# Reading a nanobody interface on a Babesia HEAT-like repeat protein

The target is a Babesia protein annotated as a bifunctional PBS lyase with a HEAT-like, Armadillo-type fold, possibly shown here as a single domain.

Target sequence: MDSIEKLVEGFDKLDGFSKPSADILEGILLRNDVKLSTQLRALYYCRDLDIGDCTRILKAALNIHFDTFLRHEIAYVLGQAGCVDAGDVLANLLFDINEDPMVRHEAAEALAALGDTKYIELVKLLSVNVMV

Starting nanobody: QVQLQESGGGLVQAGGSLRLSCAASGRTSSLSVMGWFRQAPGKEREFVTAIVLSVGATNYADSVKGRFTISRDNAKNTAYLQMNSLKPEDTAVYYCAGIPAGVSGHPKNFDYWGQGTQVTVSS

Modelled complex:
Amino acid sequence: MDSIEKLVEGFDKLDGFSKPSADILEGILLRNDVKLSTQLRALYYCRDLDIGDCTRILKAALNIHFDTFLRHEIAYVLGQAGCVDAGDVLANLLFDINEDPMVRHEAAEALAALGDTKYIELVKLLSVNVMV
Amino acid sequence: QVQLQESGGGLVQAGGSLRLSCAASGRTSSLSVMGWFRQAPGKEREFVTAIVLSVGATNYADSVKGRFTISRDNAKNTAYLQMNSLKPEDTAVYYCAGIPAGVSGHPKNFDYWGQGTQVTVSS
Repeated sequence: MDSIEKLVEGFDKLDGFSKPSADILEGILLRNDVKLSTQLRALYYCRDLDIGDCTRILKAALNIHFDTFLRHEIAYVLGQAGCVDAGDVLANLLFDINEDPMVRHEAAEALAALGDTKYIELVKLLSVNVMV
Repeated sequence: QVQLQESGGGLVQAGGSLRLSCAASGRTSSLSVMGWFRQAPGKEREFVTAIVLSVGATNYADSVKGRFTISRDNAKNTAYLQMNSLKPEDTAVYYCAGIPAGVSGHPKNFDYWGQGTQVTVSS
């Protein structure tokens, strides 16, 4: 735990000069016993990964993290990083009545950002008619 | 349909250990997450831990972090809960639970449930 936090702090100090590997980020994000601030920094580092690795890691993270803010930020990063294969996972969030409305809203924004034509008309309809 | 069957509950002294098993049968390919909840007398059922079957990602409730470990054996369609350093407040009926494949990993989305197994921790 402390060694993971020190590792992430080390990459923060490098200010983009050296970036964590997919294995490191996976090891942090696929467990919930790491401090939330460290989880968030690891999440934002995922934007620099190969899209396949980013998509795989963040899809798995959405299935295990229950913190609403972290779930919101995972959805945000999936859209921001262009994870086009995450469309079905984001749609699952959007249509899950048990999911927090802010996470569902961010899933809709991420789907729009990805240009996912499968859901784009429904996202537009929800934005016009219902989403407040 | 998926059926979940717990085993391994019992009586143990404080500080002791116990290992629970949950065997899944039926359409086990329709499970994505397995986990454990518990319910003490007079209390609401609470989340204990979960594991994503495909990759082994885990979540632990704060009350059990560092003491409990969830694992799985996908060949046997079984999840395990190793409970160490048990306390009297861990006394509860423990339920195995599962989230269907294609469903979001939210704690309210556990749709499959076992019958429960009693764990009693004496002081």

Residues are numbered sequentially along each chain, not by an antibody scheme. All structures and binding effects here are computed predictions, and none is an experimental finding.

The nanobody's CDR2 and neighbouring framework lie against target L30, N32, D33, N63, I64 and F66. Its CDR3 shares N63 and F66 and reaches target R71, N92, D96, N98 and E99. Each candidate is built from, and compared with, the best design so far, called the reference.

## A57->T

Binder A57, in CDR2, rests against target L30 and I64. What is the expected effect of A57->T?

It is expected to diminish binding sharply, and no reliable bound structure emerges. Threonine's branched, partly polar side chain probably crowds these hydrophobic helix residues.

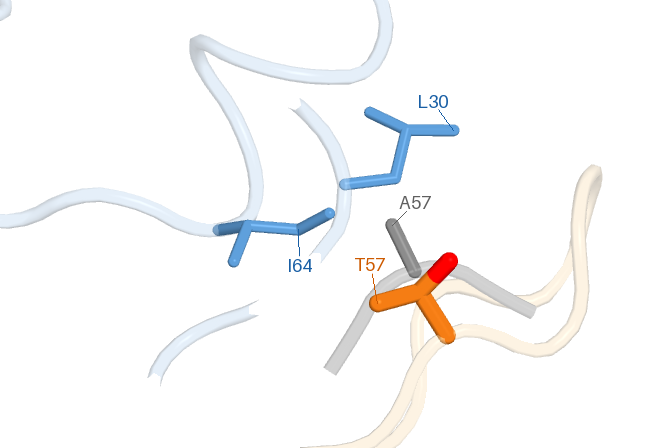
A57->T beside target L30 and I64, with the old side chain gray, the new one orange and target residues blue. Only one of the repeated predictions is pictured each time, with dashes for its possible hydrogen bonds; a bond that most other predictions lack is treated as absent in the text.

## A57->G

A57->G removes the methyl group that meets target L30 and I64. True or false: this costs the binder some binding?

False; predicted binding improves, and this becomes the reference. G57 only grazes those residues. Taken with the threonine result, this suggests a tight spot where losing the side chain lets CDR2 settle more comfortably.

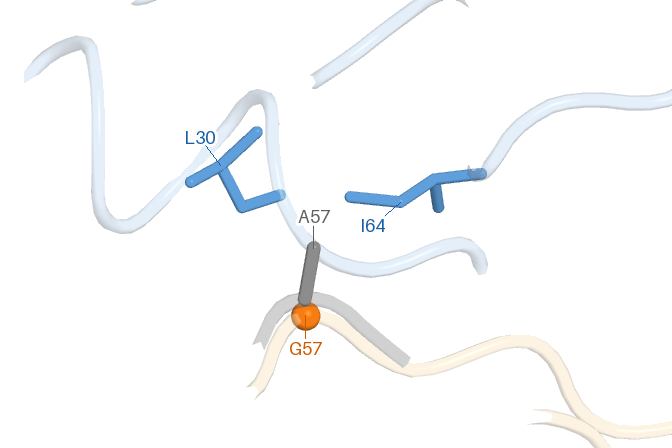
A57->G beside target L30 and I64.

## V103->I/G105->R

In the binder's CDR3, V103 brushes target N63, while the backbone of G105 hydrogen-bonds to N63 and R71. Does V103->I/G105->R bind more tightly or more loosely than the reference?

Far more loosely, by prediction, with no dependable placement on the target. Arginine may be too bulky here, or repelled by target R71, but neither change is tested alone.

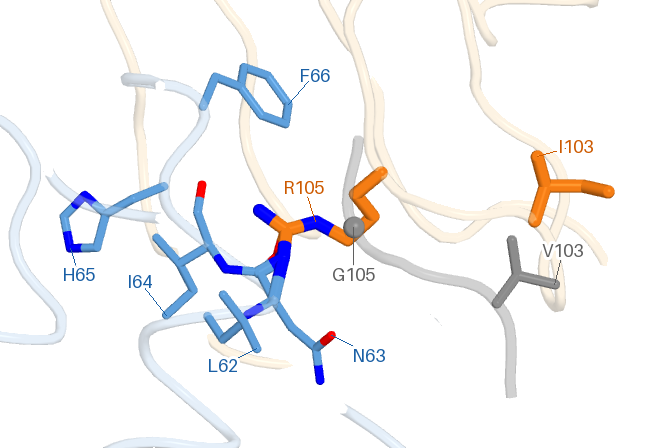
V103->I/G105->R near target L62, N63, I64, H65 and F66.

## N109->G

Binder N109, in CDR3, hydrogen-bonds to the target's loop residues D96 and N98. What should N109->G do to binding?

It is expected to weaken it greatly, and the complex cannot be modelled with confidence. Glycine has no amide side chain to make those bonds, and may also loosen CDR3.

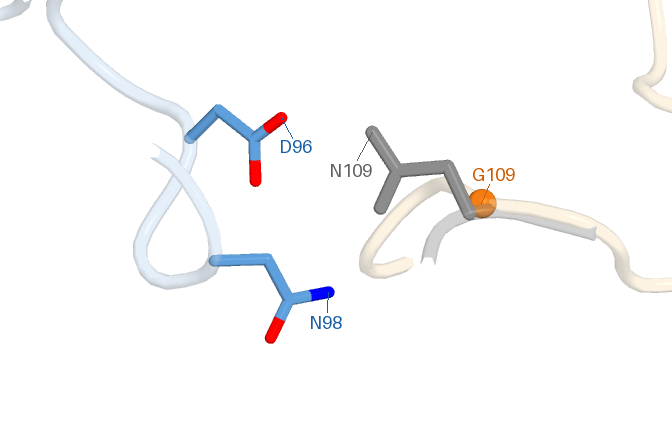
N109->G, laid onto the earlier design's pose, with target D96 and N98.

## H106->N

Binder H106, in CDR3, lies against target N98 and E99 and hydrogen-bonds to the N98 backbone. Is it true that H106->N sacrifices binding?

No; predicted binding is retained, though without a gain the reference stands. N106 keeps the bond and the packing with N98 but loses E99. An amide can apparently take over the ring's polar role.

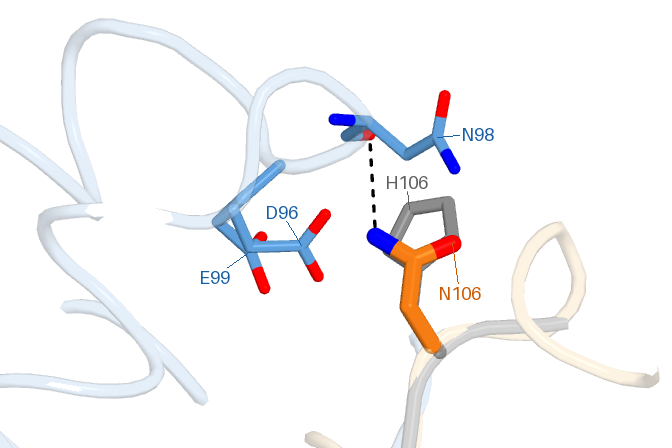
H106->N with target D96, N98 and E99.

## V103->E/P107->R

Within the binder's CDR3, V103 lightly touches target N63 and P107 sits against F66. Is the hold tighter or looser with V103->E/P107->R?

It is predicted to be much looser, and no convincing complex forms. Both changes replace compact nonpolar residues with long charged ones, which may be costly to bury. Either could be responsible.

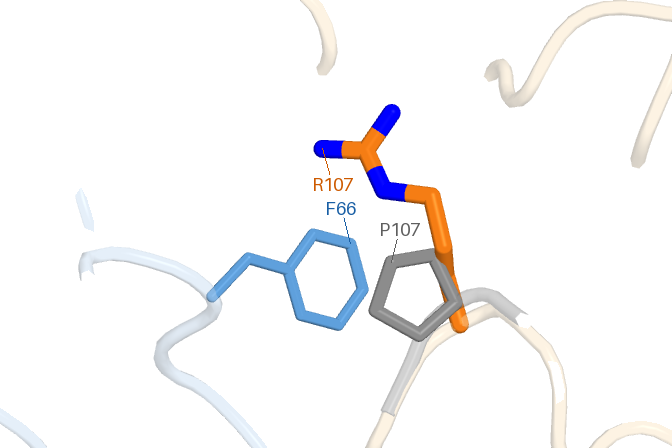
P107->R beside target F66.

## V33->I/D111->S

Binder V33, in CDR1, just reaches target N63, and D111, in CDR3, has no lasting target contact. What effect is expected from V33->I/D111->S?

It is expected to enhance binding, and the reference now carries both changes along with G57. I33 packs against N63, while S111 still makes no steady contact. Isoleucine's extra carbon plausibly fills a gap, but an indirect benefit from removing the aspartate's charge cannot be excluded.

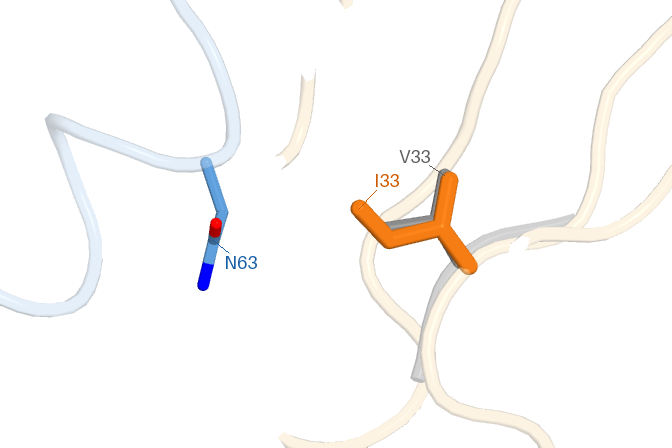
V33->I beside target N63.

## I33->T/P107->Y

Binder I33 now leans on target N63, and P107 on F66. True or false: I33->T/P107->Y gives up binding?

False; modelled binding is about the same, so the reference stays. Y107 packs against F66, but T33 loses N63, and binder H106 loses its bond and packing with N98. Contact between the aromatic rings may offset those losses, though the pairing hides each change's share.

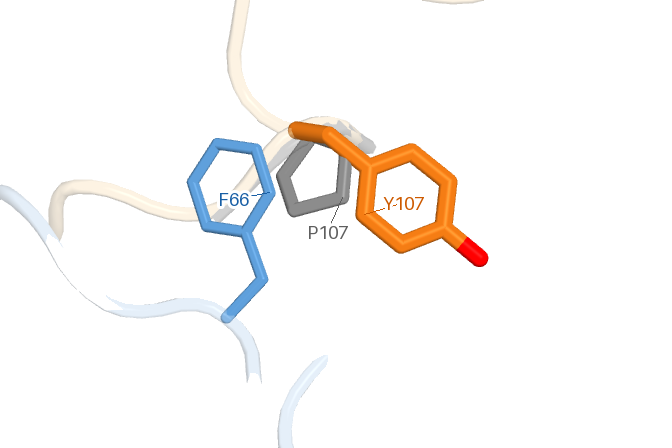
P107->Y beside target F66.

## V52->Y/G105->N

Binder V52, in CDR2, nestles against target N63 and I64, and the G105 backbone bonds to N63 and R71. Does V52->Y/G105->N bind more tightly or more loosely?

Much more loosely, the prediction says. Y52 packs against target A60 and N63 and hydrogen-bonds to N63, but leaves I64. N105 bonds to the N63 backbone, packs against N63 and F66, and keeps the backbone bond to R71. Binder H106 loses E99. These contacts do not explain so large a drop, though the added bulk may strain the fit.

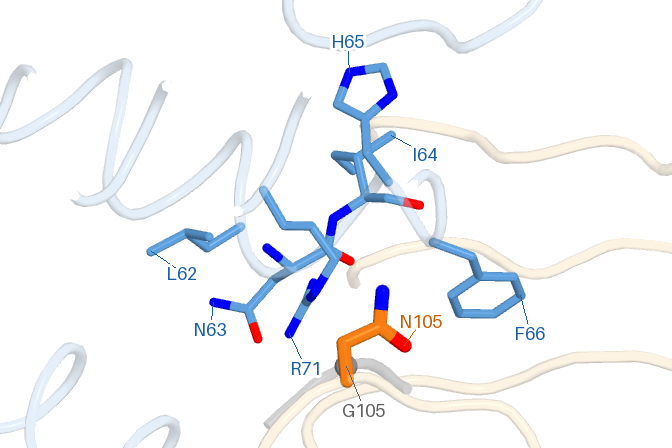
G105->N among target L62, N63, I64, H65, F66 and R71.

## I33->R/S104->G

Binder I33 packs against target N63, and S104, in CDR3, hydrogen-bonds to R71. What do you expect of I33->R/S104->G?

Predicted binding falls steeply, leaving no trustworthy bound structure. Arginine may overfill the space by N63, and glycine removes the hydroxyl available to R71. Their effects cannot be separated.

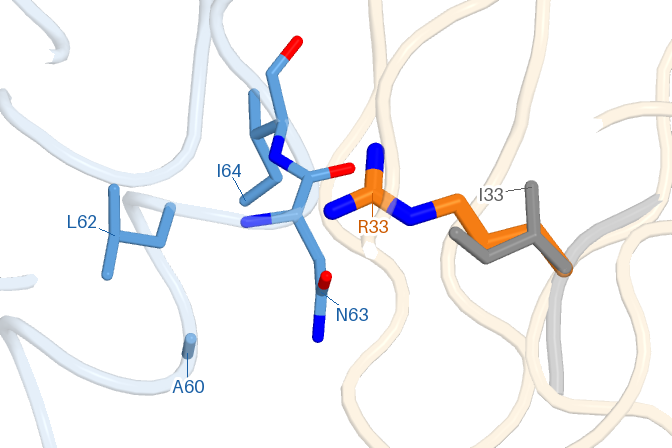
I33->R, laid onto the earlier design's pose, near target A60, L62, N63 and I64.

## H106->F/P107->I

Binder H106 meets target N98 and E99, bonding to the N98 backbone, while P107 meets F66. Would H106->F/P107->I cost binding?

Yes, a great deal is predicted to be lost, and the binder's placement becomes uncertain. Phenylalanine cannot hydrogen-bond as histidine and asparagine do, and branched isoleucine may fit F66 less well than the rings of proline or tyrosine. Either or both may matter.

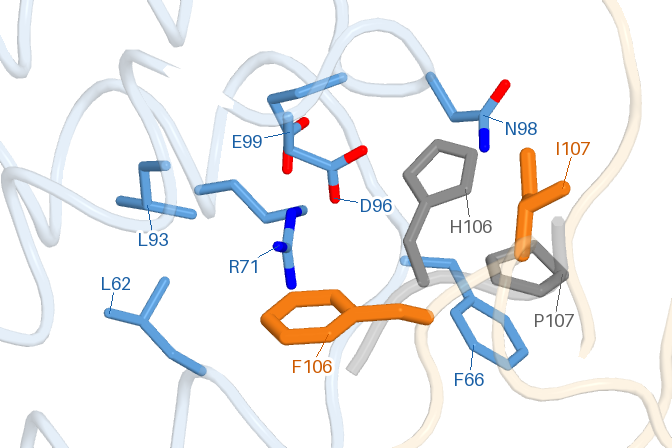
H106->F/P107->I among target L62, F66, R71, L93, D96, N98 and E99.

## N59->R

Binder N59, in CDR2, hydrogen-bonds to target N32 and the I64 backbone, and packs against N32 and F66. Is binding tighter or looser after N59->R?

Far looser in the model, which finds no reliable arrangement. Asparagine's short amide bridges separate stretches of the target, and arginine is probably too long for that job.

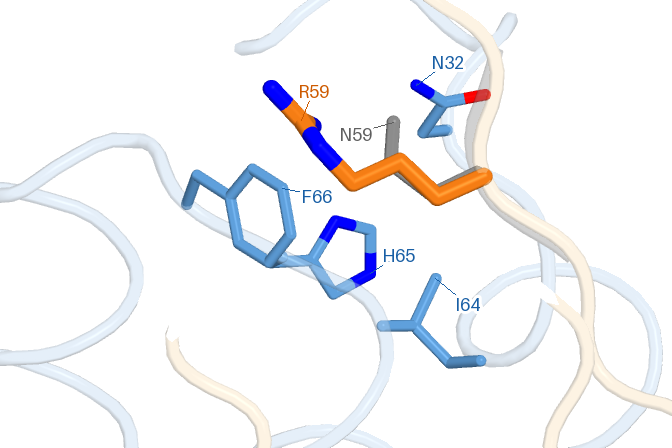
N59->R near target N32, I64, H65 and F66.

## N109->G on the current reference

Binder N109 still bonds to target D96 and N98, now in a design carrying I33 and S111. What is the expected effect of N109->G here?

Binding is again expected to diminish greatly. G109 makes no steady contact. Binder H106 gains a bond to D96 but loses E99 and its bond to the N98 backbone, and S104 loses its bond to R71. N109 therefore seems to hold the wider loop in position.

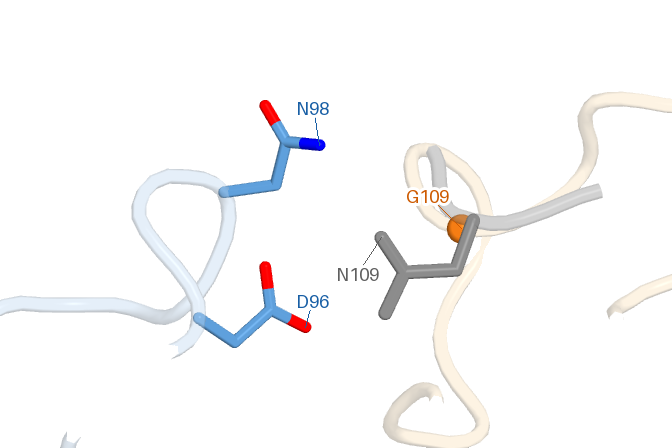
N109->G with target D96 and N98.

## I33->Y

Binder I33 rests on the target's helix residue N63. True or false: I33->Y costs binding?

True; the predicted loss is large, and no credible complex results. Valine, isoleucine and threonine all appear here in designs that hold up, so tyrosine's ring probably exceeds the available room.

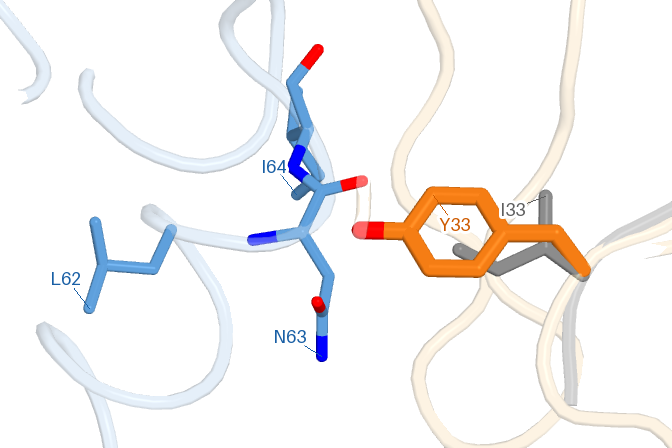
I33->Y, laid onto the earlier design's pose, near target L62, N63 and I64.

## N59->Y/V103->Q

Binder N59 links target N32 and I64 and touches F66, while V103 skims N63 and N92. Does N59->Y/V103->Q tighten or loosen binding?

It is predicted to loosen it greatly, with no well-defined complex. Tyrosine is unlikely to reproduce the amide's bridge, although Q103 may also contribute.

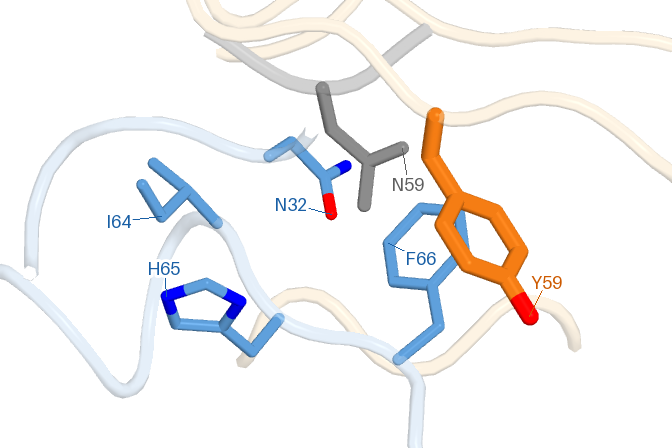
N59->Y near target N32, I64, H65 and F66.

## N59->K

N59->K puts a flexible, charged chain where the binder's amide meets target N32, I64 and F66. What effect should that have?

It is expected to diminish binding severely, and the binder cannot be placed with confidence. Like arginine, lysine is long and can only donate hydrogen bonds, whereas asparagine can also accept them. That probably makes it a poor match.

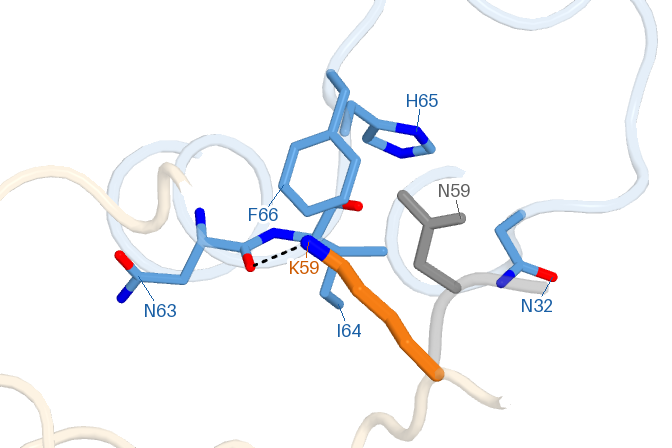
N59->K near target N32, N63, I64, H65 and F66.

## N59->S/G105->N

Binder N59 bonds to target N32 and I64, and G105 to N63 and R71. Is it true that N59->S/G105->N forfeits binding?

It is; predicted binding drops heavily, and no dependable structure emerges. Serine may be too short to bridge the gap. However, N105 also appeared in an earlier candidate that fared badly, so serine cannot take sole blame.

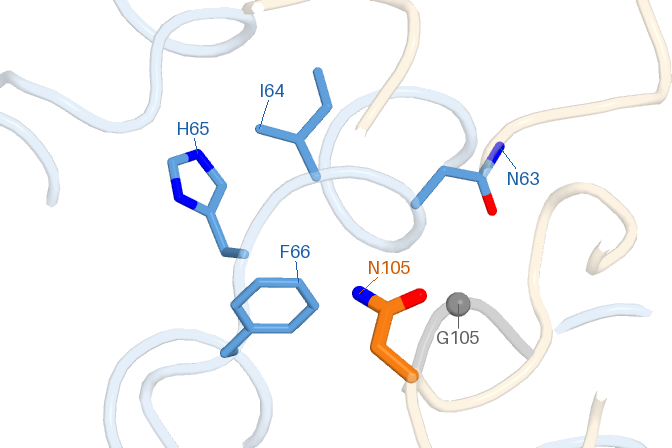
G105->N near target N63, I64, H65 and F66.

## H106->N on the current reference

With I33 and S111 in place, binder H106 still touches target N98 and E99 and bonds to the N98 backbone. Does H106->N now bind more tightly or more loosely?

Neither; it is predicted to bind about as well, and H106 stays. N106 keeps only the bond to the N98 backbone, suggesting that histidine's packing adds little.

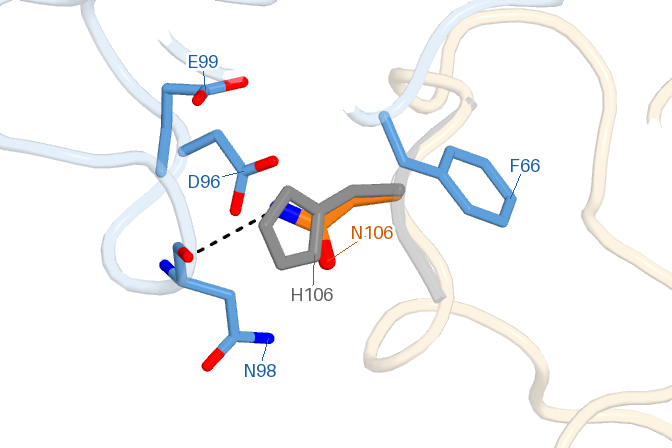
H106->N with target F66, D96, N98 and E99.

## The resulting design

The best design overall carries V33->I/A57->G/D111->S. It is predicted to bind far better than the starting nanobody, with moderate confidence in the modelled interface. Binder V55 now packs against target L30, consistent with CDR2 having settled differently.

Final nanobody: QVQLQESGGGLVQAGGSLRLSCAASGRTSSLSIMGWFRQAPGKEREFVTAIVLSVGGTNYADSVKGRFTISRDNAKNTAYLQMNSLKPEDTAVYYCAGIPAGVSGHPKNFSYWGQGTQVTVSS

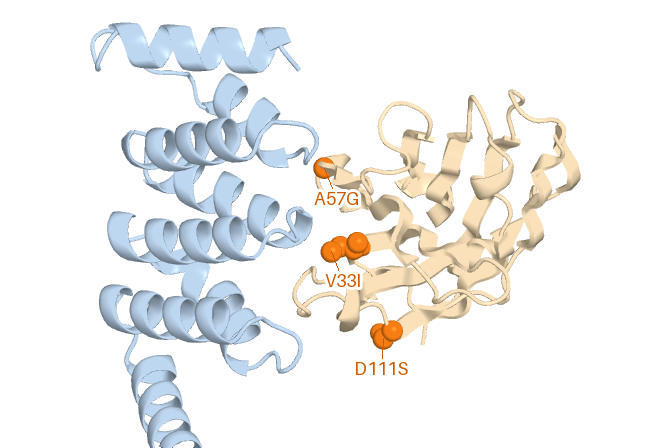
The final complex, with the target pale blue, the binder pale orange and the side chains that differ from the start as orange spheres.

## What this target wants from a binder

The predictions favor short amides at binder positions 59 and 109. N59 bridges target N32 and the I64 backbone, while N109 secures D96 and N98. Avoid long positive side chains at 59 and glycine at 109.

They also favor a close fit along the target's helices: glycine rather than threonine at binder position 57, and a compact branched residue rather than tyrosine at 33. Isoleucine there, paired with S111, does best.

Binder V52, V103, S104 and G105, near target N63, I64 and R71, are safest kept, although they were only altered in pairs of changes. Position 106 accepts histidine or asparagine facing target N98. Position 107 accepts proline against F66, or tyrosine when accompanied by T33. The contacts of binder F47, T58, Y60, K65, G102 and K108 persist but remain untested. Overall, the predictions favor preserving the polar network and making small adjustments in size around it, rather than adding bulk or charge.